Editing a nanobody against a CULT domain-containing protein

The target, a CULT domain-containing protein from Spirurina, or possibly one domain of it: MLNDVRSPLAMKYYNMTILGKKRLVQVLENPVPRQFNVITADTADLALVGKPYSAETWFPKHEWTACVCPQCHFHMGWYFQSGNIQSKSTKSFVGLILDYLISADCEFLLPWLIF

The starting nanobody: QVQLQESGGGLVQAGGSLRLSCAASGNTSDINAMGWYRQAPGKERELVASITSYGIPNYADSVKGRFTISRDNAKNTVYLQMNSLKPEDTAVYYCAASQSTYVRIGRILESDFDYWGQGTQVTVSS

Co-folded model of the target and the binder:
Amino acid sequence: MLNDVRSPLAMKYYNMTILGKKRLVQVLENPVPRQFNVITADTADLALVGKPYSAETWFPKHEWTACVCPQCHFHMGWYFQSGNIQSKSTKSFVGLILDYLISADCEFLLPWLIF
Amino acid sequence: QVQLQESGGGLVQAGGSLRLSCAASGNTSDINAMGWYRQAPGKERELVASITSYGIPNYADSVKGRFTISRDNAKNTVYLQMNSLKPEDTAVYYCAASQSTYVRIGRILESDFDYWGQGTQVTVSS
Repeated sequence: MLNDVRSPLAMKYYNMTILGKKRLVQVLENPVPRQFNVITADTADLALVGKPYSAETWFPKHEWTACVCPQCHFHMGWYFQSGNIQSKSTKSFVGLILDYLISADCEFLLPWLIF
Repeated sequence: QVQLQESGGGLVQAGGSLRLSCAASGNTSDINAMGWYRQAPGKERELVASITSYGIPNYADSVKGRFTISRDNAKNTVYLQMNSLKPEDTAVYYCAASQSTYVRIGRILESDFDYWGQGTQVTVSS
């Protein structure tokens, strides 16, 4: 279960009930700066775009790859995977931008995100 | 524009191992994902495993922990290492490739793959 993967770089944490389940929300900031309300999930029905990057990752020892809606290509979050290719125990997960999950343009993603 | 050639299939006893290979040739520079599907007699074709050009794997639940997909970028070749084989793994295994810029995770659709090999038989005896 990777629903609650914590980042040591989060500015704060809080809980929110989403579709009947309590989820950990993390406030994370990129170098621009821009803040995101992020939840984590084992997987999501999203598409990867581009190469993985190790720089400026919120989750140590993980590379990130941008994730977009498969239909409208709107940026929805990041796929995090182990940057050390030899580690068998490191799990991958998706960081999802909570504010964008409730957007009307991508409402079809909500049923896949609550698992 | 892309041709896929599978190899490595055959007959193996339950509990044994096989390694499938799939070599891509032709216009391979824009292949962003490769994978393996299988079809047993009387059943629908199903995803076994896929891997992006950057090495991000995905597995069907039925093979997790037993099968490993990997990629050799220098040879444009993808491999499926199949361990702890069961009679239920008996099927024709097909290599598939996608040139899509957008590579799905979570729900991967058969229609996302543009090119297909002719298949290689894997038979697991009890």

The site spans strands and loops of the target. In the binder's CDR3, V103 and I105 form backbone hydrogen bonds with target L48 and L46, Y102 rests against target V49, V68 and H73, and R107 pairs with target D45. In CDR2, Y54 covers target G50 to P52, and I56 meets target L48, Y79 and Q81. Numbering is sequential along each chain and follows no antibody scheme. All structures and outcomes here are computed predictions, not measurements. Each round edits the parent, the best design so far.

Round 1. What does V103K do?

Result: A large predicted loss. Valine's backbone bonds to target L48, but the lysine variant cannot be placed reliably. A flexible, charged residue may suit this pairing less than strand-favoring valine.

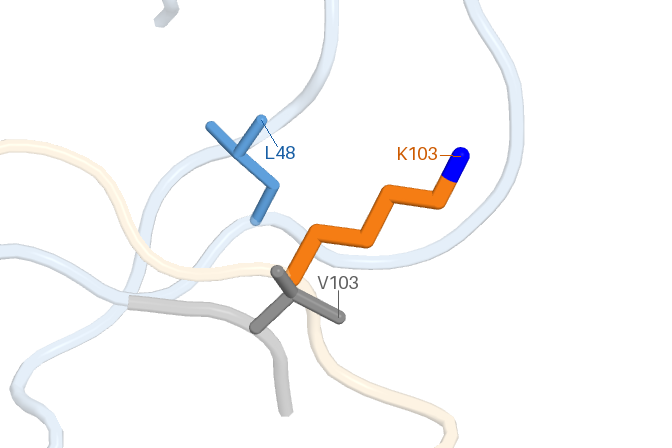
V103K beside target L48, with the old side chain gray, the new one orange and target residues blue. The close-ups each come from a single predicted structure, whose polar contacts are dashed; a bond that most other predictions lack is treated as absent in the text.

Round 2. How do G106N and R107L fare together?

Result: Predicted binding is about the same, so the parent stays. The asparagine hydrogen-bonds to target T43 and the A44 backbone, while the leucine gives up arginine's contacts with target D45 and W112. These changes may offset each other, though CDR2 contacts also shift.

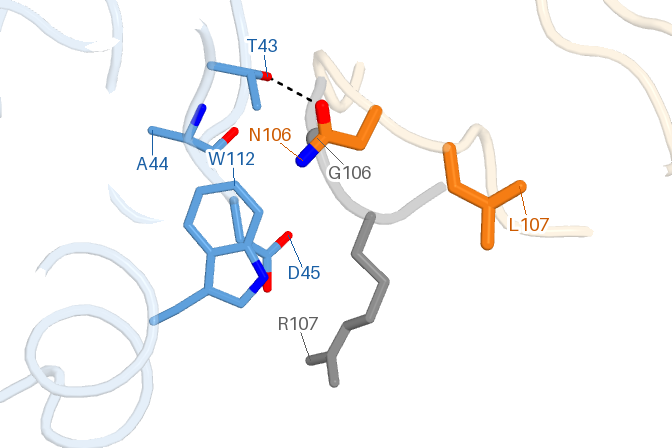
G106N and R107L with target T43, A44, D45 and W112.

Round 3. What follows from Y54R?

Result: The variant is predicted to bind more weakly. Arginine keeps target P52, reaches L48 and hydrogen-bonds to T65, but leaves G50 and K51. A flat ring probably fits this target loop better.

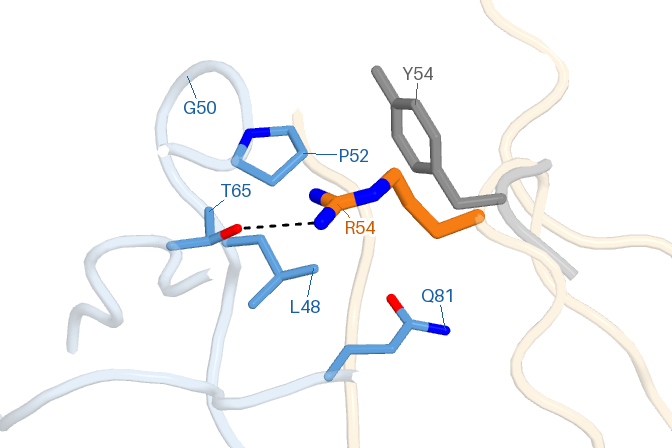
Y54R near target L48, G50, P52 and T65, with the old binder laid onto the new pose.

Round 4. How does Y102Q compare with the parent?

Result: It is expected to be a much weaker binder. The ring lying against target V49, V68 and H73 is gone, and no dependable pose remains. Polar glutamine seems a poor match for this largely nonpolar patch.

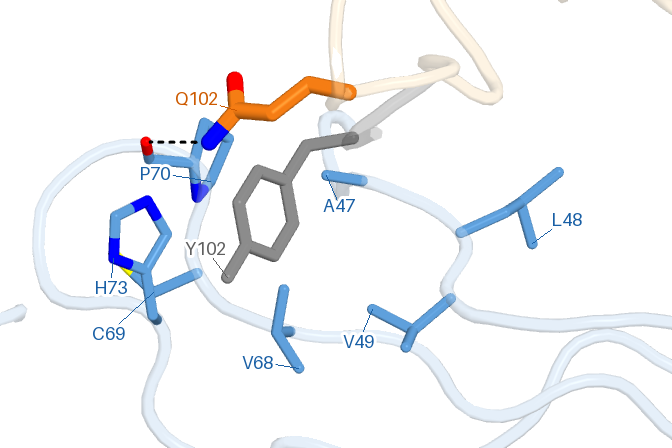
Y102Q with target V49, V68, H73 and their neighbors.

Round 5. What happens with T101W plus R107K?

Result: The pair brings a large predicted loss. In the parent, threonine grazes target L48 and V49, and arginine forms a salt bridge with target D45. The variant's placement is uncertain, so added bulk and an altered charged group are both possible causes.

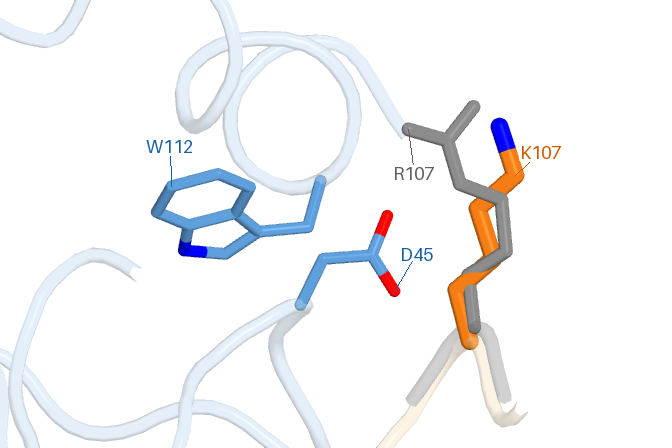
R107K with target D45 and W112.

Round 6. What is the effect of V103W?

Result: A predicted loss. The backbone bond to target L48 survives, and binder G106 gains one to target A44, so the contacts do not explain the decline.

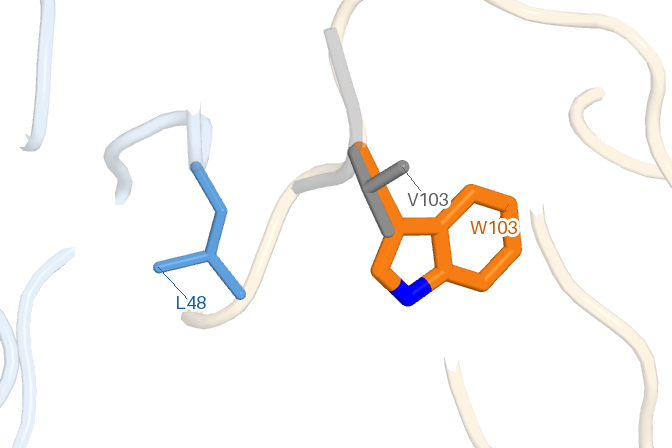
V103W beside target L48.

Round 7. How does I56L fare?

Result: It is predicted to bind more tightly and becomes the parent. Leucine keeps target Y79 but loses L48 and Q81. Elsewhere, binder Y102 gains a hydrogen bond to target H73, while contacts with target G50 and W112 lapse. The new bond may contribute, but local packing offers no clear explanation.

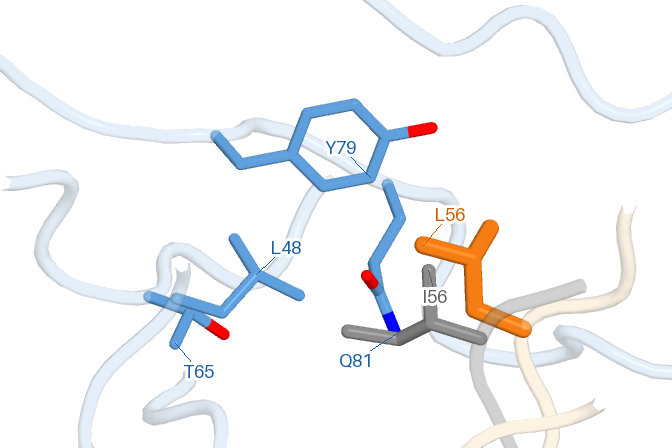
I56L with target L48, T65, Y79 and Q81.

Round 8. What do G55W and L56V do together?

Result: A predicted gain, and both edits carry forward. Tryptophan lies against target I85, where glycine had no lasting partner, and valine touches target L48 as well as Y79. The binder's Y54 backbone gains a hydrogen bond to target Q81, while its R104 loses a salt bridge to target D45. Broader nonpolar contact plausibly helps, though neither edit can be credited alone.

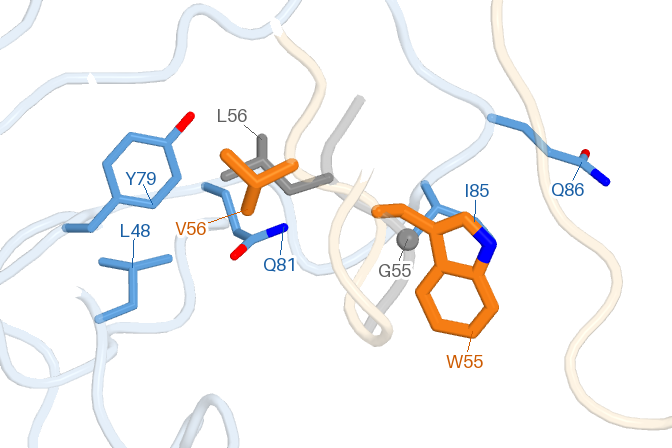
G55W and L56V with target L48, Y79, Q81 and I85.

Round 9. What comes of Y102P with V103S?

Result: Much weaker predicted binding. The variant finds no convincing position on the target. Proline removes the ring from target V49, V68 and H73, and either edit could disturb the adjacent backbone bond to target L48.

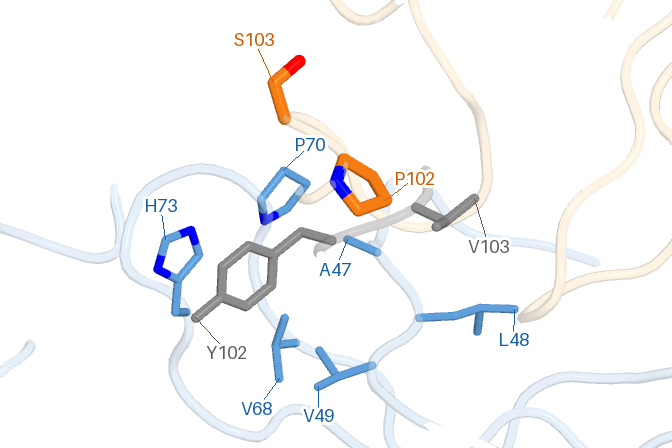
Y102P and V103S laid onto the earlier pose, near target L48, V49, V68 and H73.

Round 10. What does Y102G do?

Result: The predicted loss is large. Glycine has no side chain to cover target V49, V68 and H73, and the binding geometry becomes uncertain. Lost packing and a looser loop are both plausible reasons.

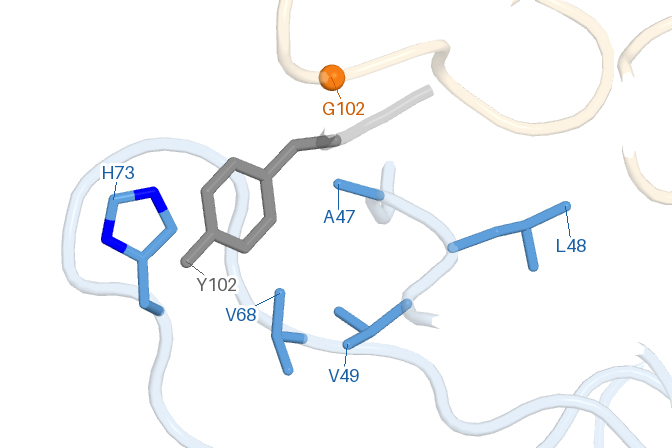
Y102G with target V49, V68 and H73.

Round 11. How does G106F compare with the parent?

Result: It is predicted to bind far more weakly. Glycine skims target T43, A44 and D45, whereas phenylalanine leans on target W112, and binder R104 regains its bridge to target D45. These contacts do not explain the loss, though the loop may have trouble accommodating a bulky ring.

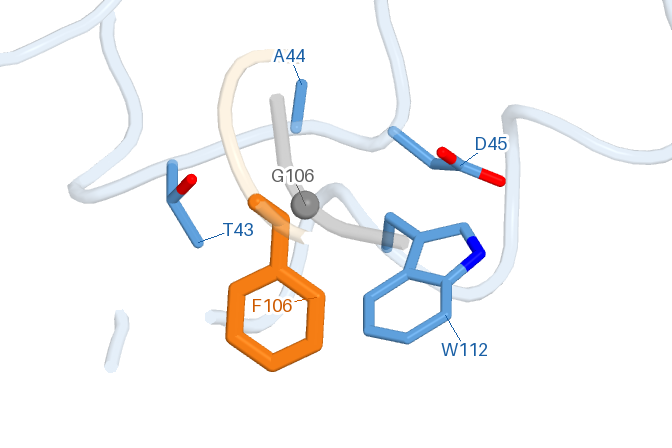
G106F with target T43, A44, D45 and W112.

Round 12. What happens with Y102F plus I105L?

Result: A large predicted loss, although both edits are conservative. No trustworthy pose emerges. Phenylalanine lacks tyrosine's hydroxyl, and leucine branches differently from the isoleucine nestled against target L46, L48 and Y79. Either difference could matter.

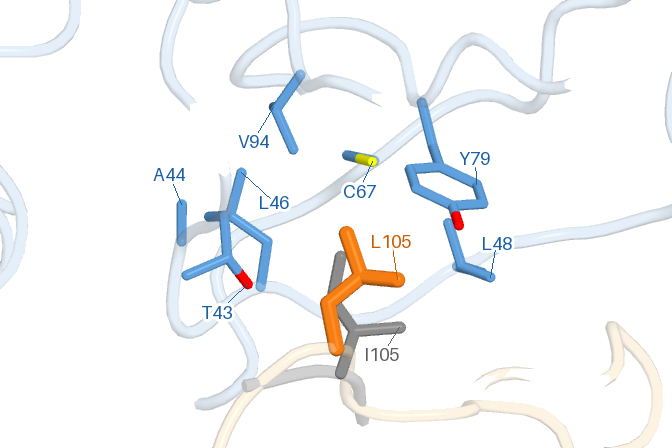
I105L among target L46, L48, C67, Y79 and V94.

Round 13. What is the effect of Y54W?

Result: Predicted binding is essentially unchanged, and the parent keeps tyrosine. Tryptophan preserves the contacts with target K51 and P52 and the backbone bond to target Q81, suggesting that either aromatic ring serves.

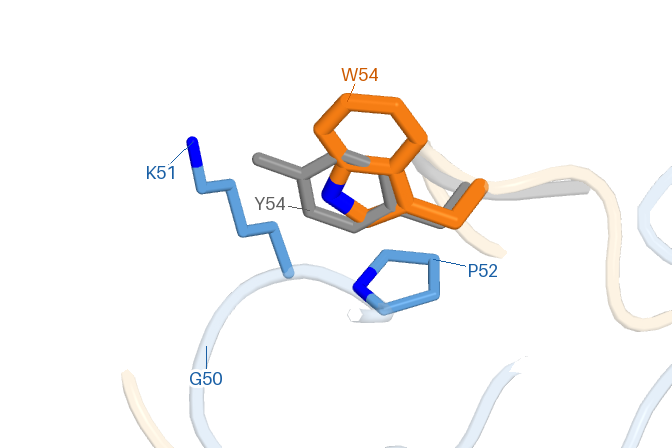
Y54W with target G50, K51 and P52.

Round 14. How does Y102S fare?

Result: This variant is expected to be a far weaker binder, and it has no well-defined pose. Serine offers a hydroxyl but is probably too small to span target V49, V68 and H73, again pointing to the ring's importance.

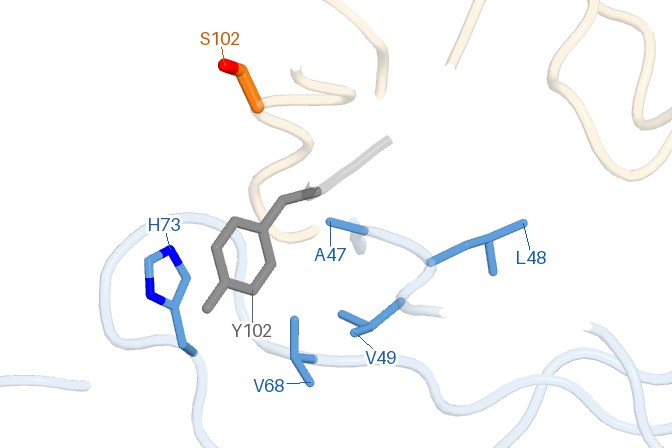
Y102S laid onto the earlier pose, near target V49, V68 and H73.

Round 15. What follows from I105P?

Result: Predicted binding falls sharply, and the complex cannot be modelled with confidence. Isoleucine both bonds through its backbone to target L46 and fits against target L46, L48 and Y79. Proline lacks an amide hydrogen and constrains the backbone, so it likely disrupts both roles.

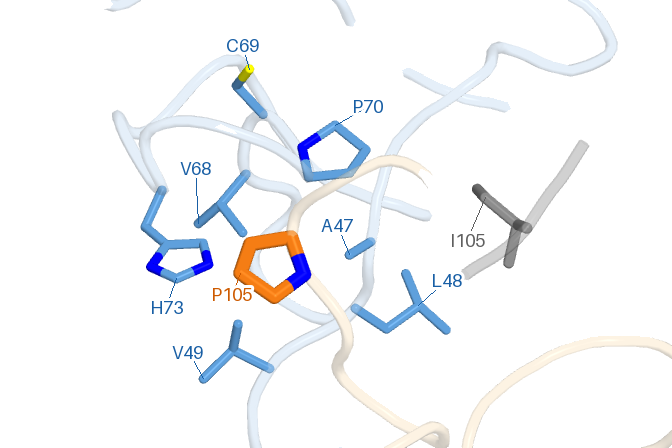
I105P laid onto the earlier pose, with target A47, L48, V49 and V68.

Round 16. What do W55V and G106D do together?

Result: They give a large predicted loss. Valine no longer reaches target I85, and aspartate puts a negative charge close to target D45. The neighboring CDR2 residues also lose target K51 and Y79. Both repulsion and reduced packing may contribute.

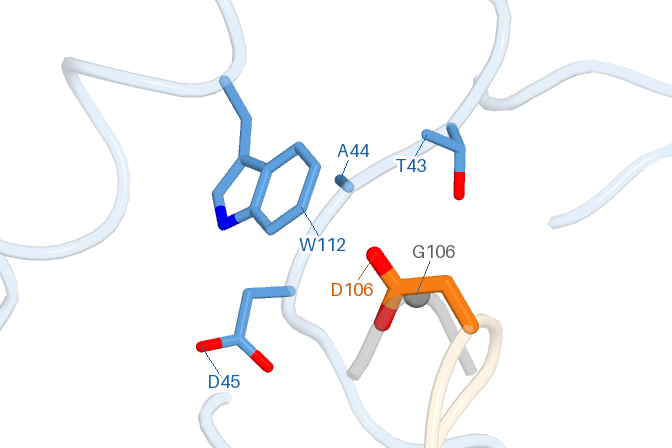
G106D with target T43, A44, D45 and W112.

Round 17. What comes of Y54G with Y102Q?

Result: The design is predicted to bind much more weakly and has no settled placement. It loses the rings facing target K51 and P52 and target V49, V68 and H73. Y102Q alone gives a large predicted loss in round 4, so the share due to Y54G is unknown.

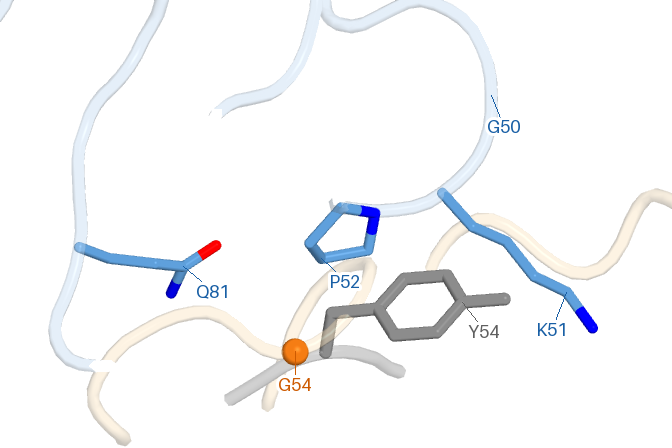
Y54G with target G50, K51, P52 and Q81.

The best design overall comes from round 8. It differs from the start by G55W and I56V and is expected to be a much stronger binder.

Its sequence: QVQLQESGGGLVQAGGSLRLSCAASGNTSDINAMGWYRQAPGKERELVASITSYWVPNYADSVKGRFTISRDNAKNTVYLQMNSLKPEDTAVYYCAASQSTYVRIGRILESDFDYWGQGTQVTVSS

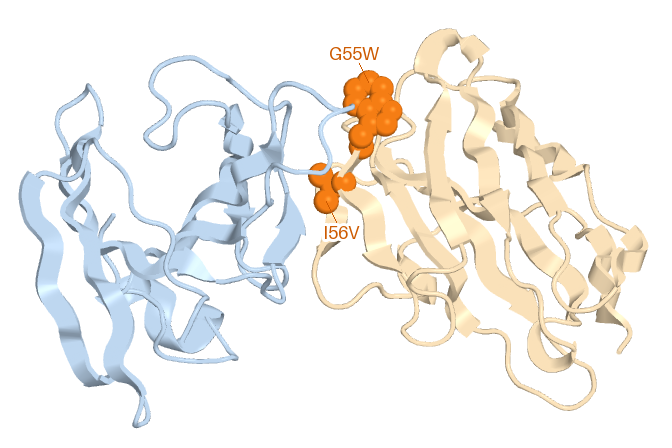
The whole final complex, with the target pale blue, the binder pale orange and the side chains changed by G55W and I56V as orange spheres.

Against this target, the predictions favor a CDR3 that pairs its backbone with target L46 and L48. The preferred binder residues are β-branched V103 and I105, with Y102 covering target V49, V68 and H73. The best design also retains binder G106, R104 against target P70 and R107 beside target D45. In CDR2, the predictions favor an aromatic residue at 54 for target K51 and P52, and the combination of W55 and V56 for target I85, L48 and Y79.

They disfavor removing the ring at binder position 102, lysine or tryptophan at 103, proline at 105, phenylalanine at 106 and arginine at 54. A negative charge next to target D45 also looks unwise, although it appears only alongside another edit.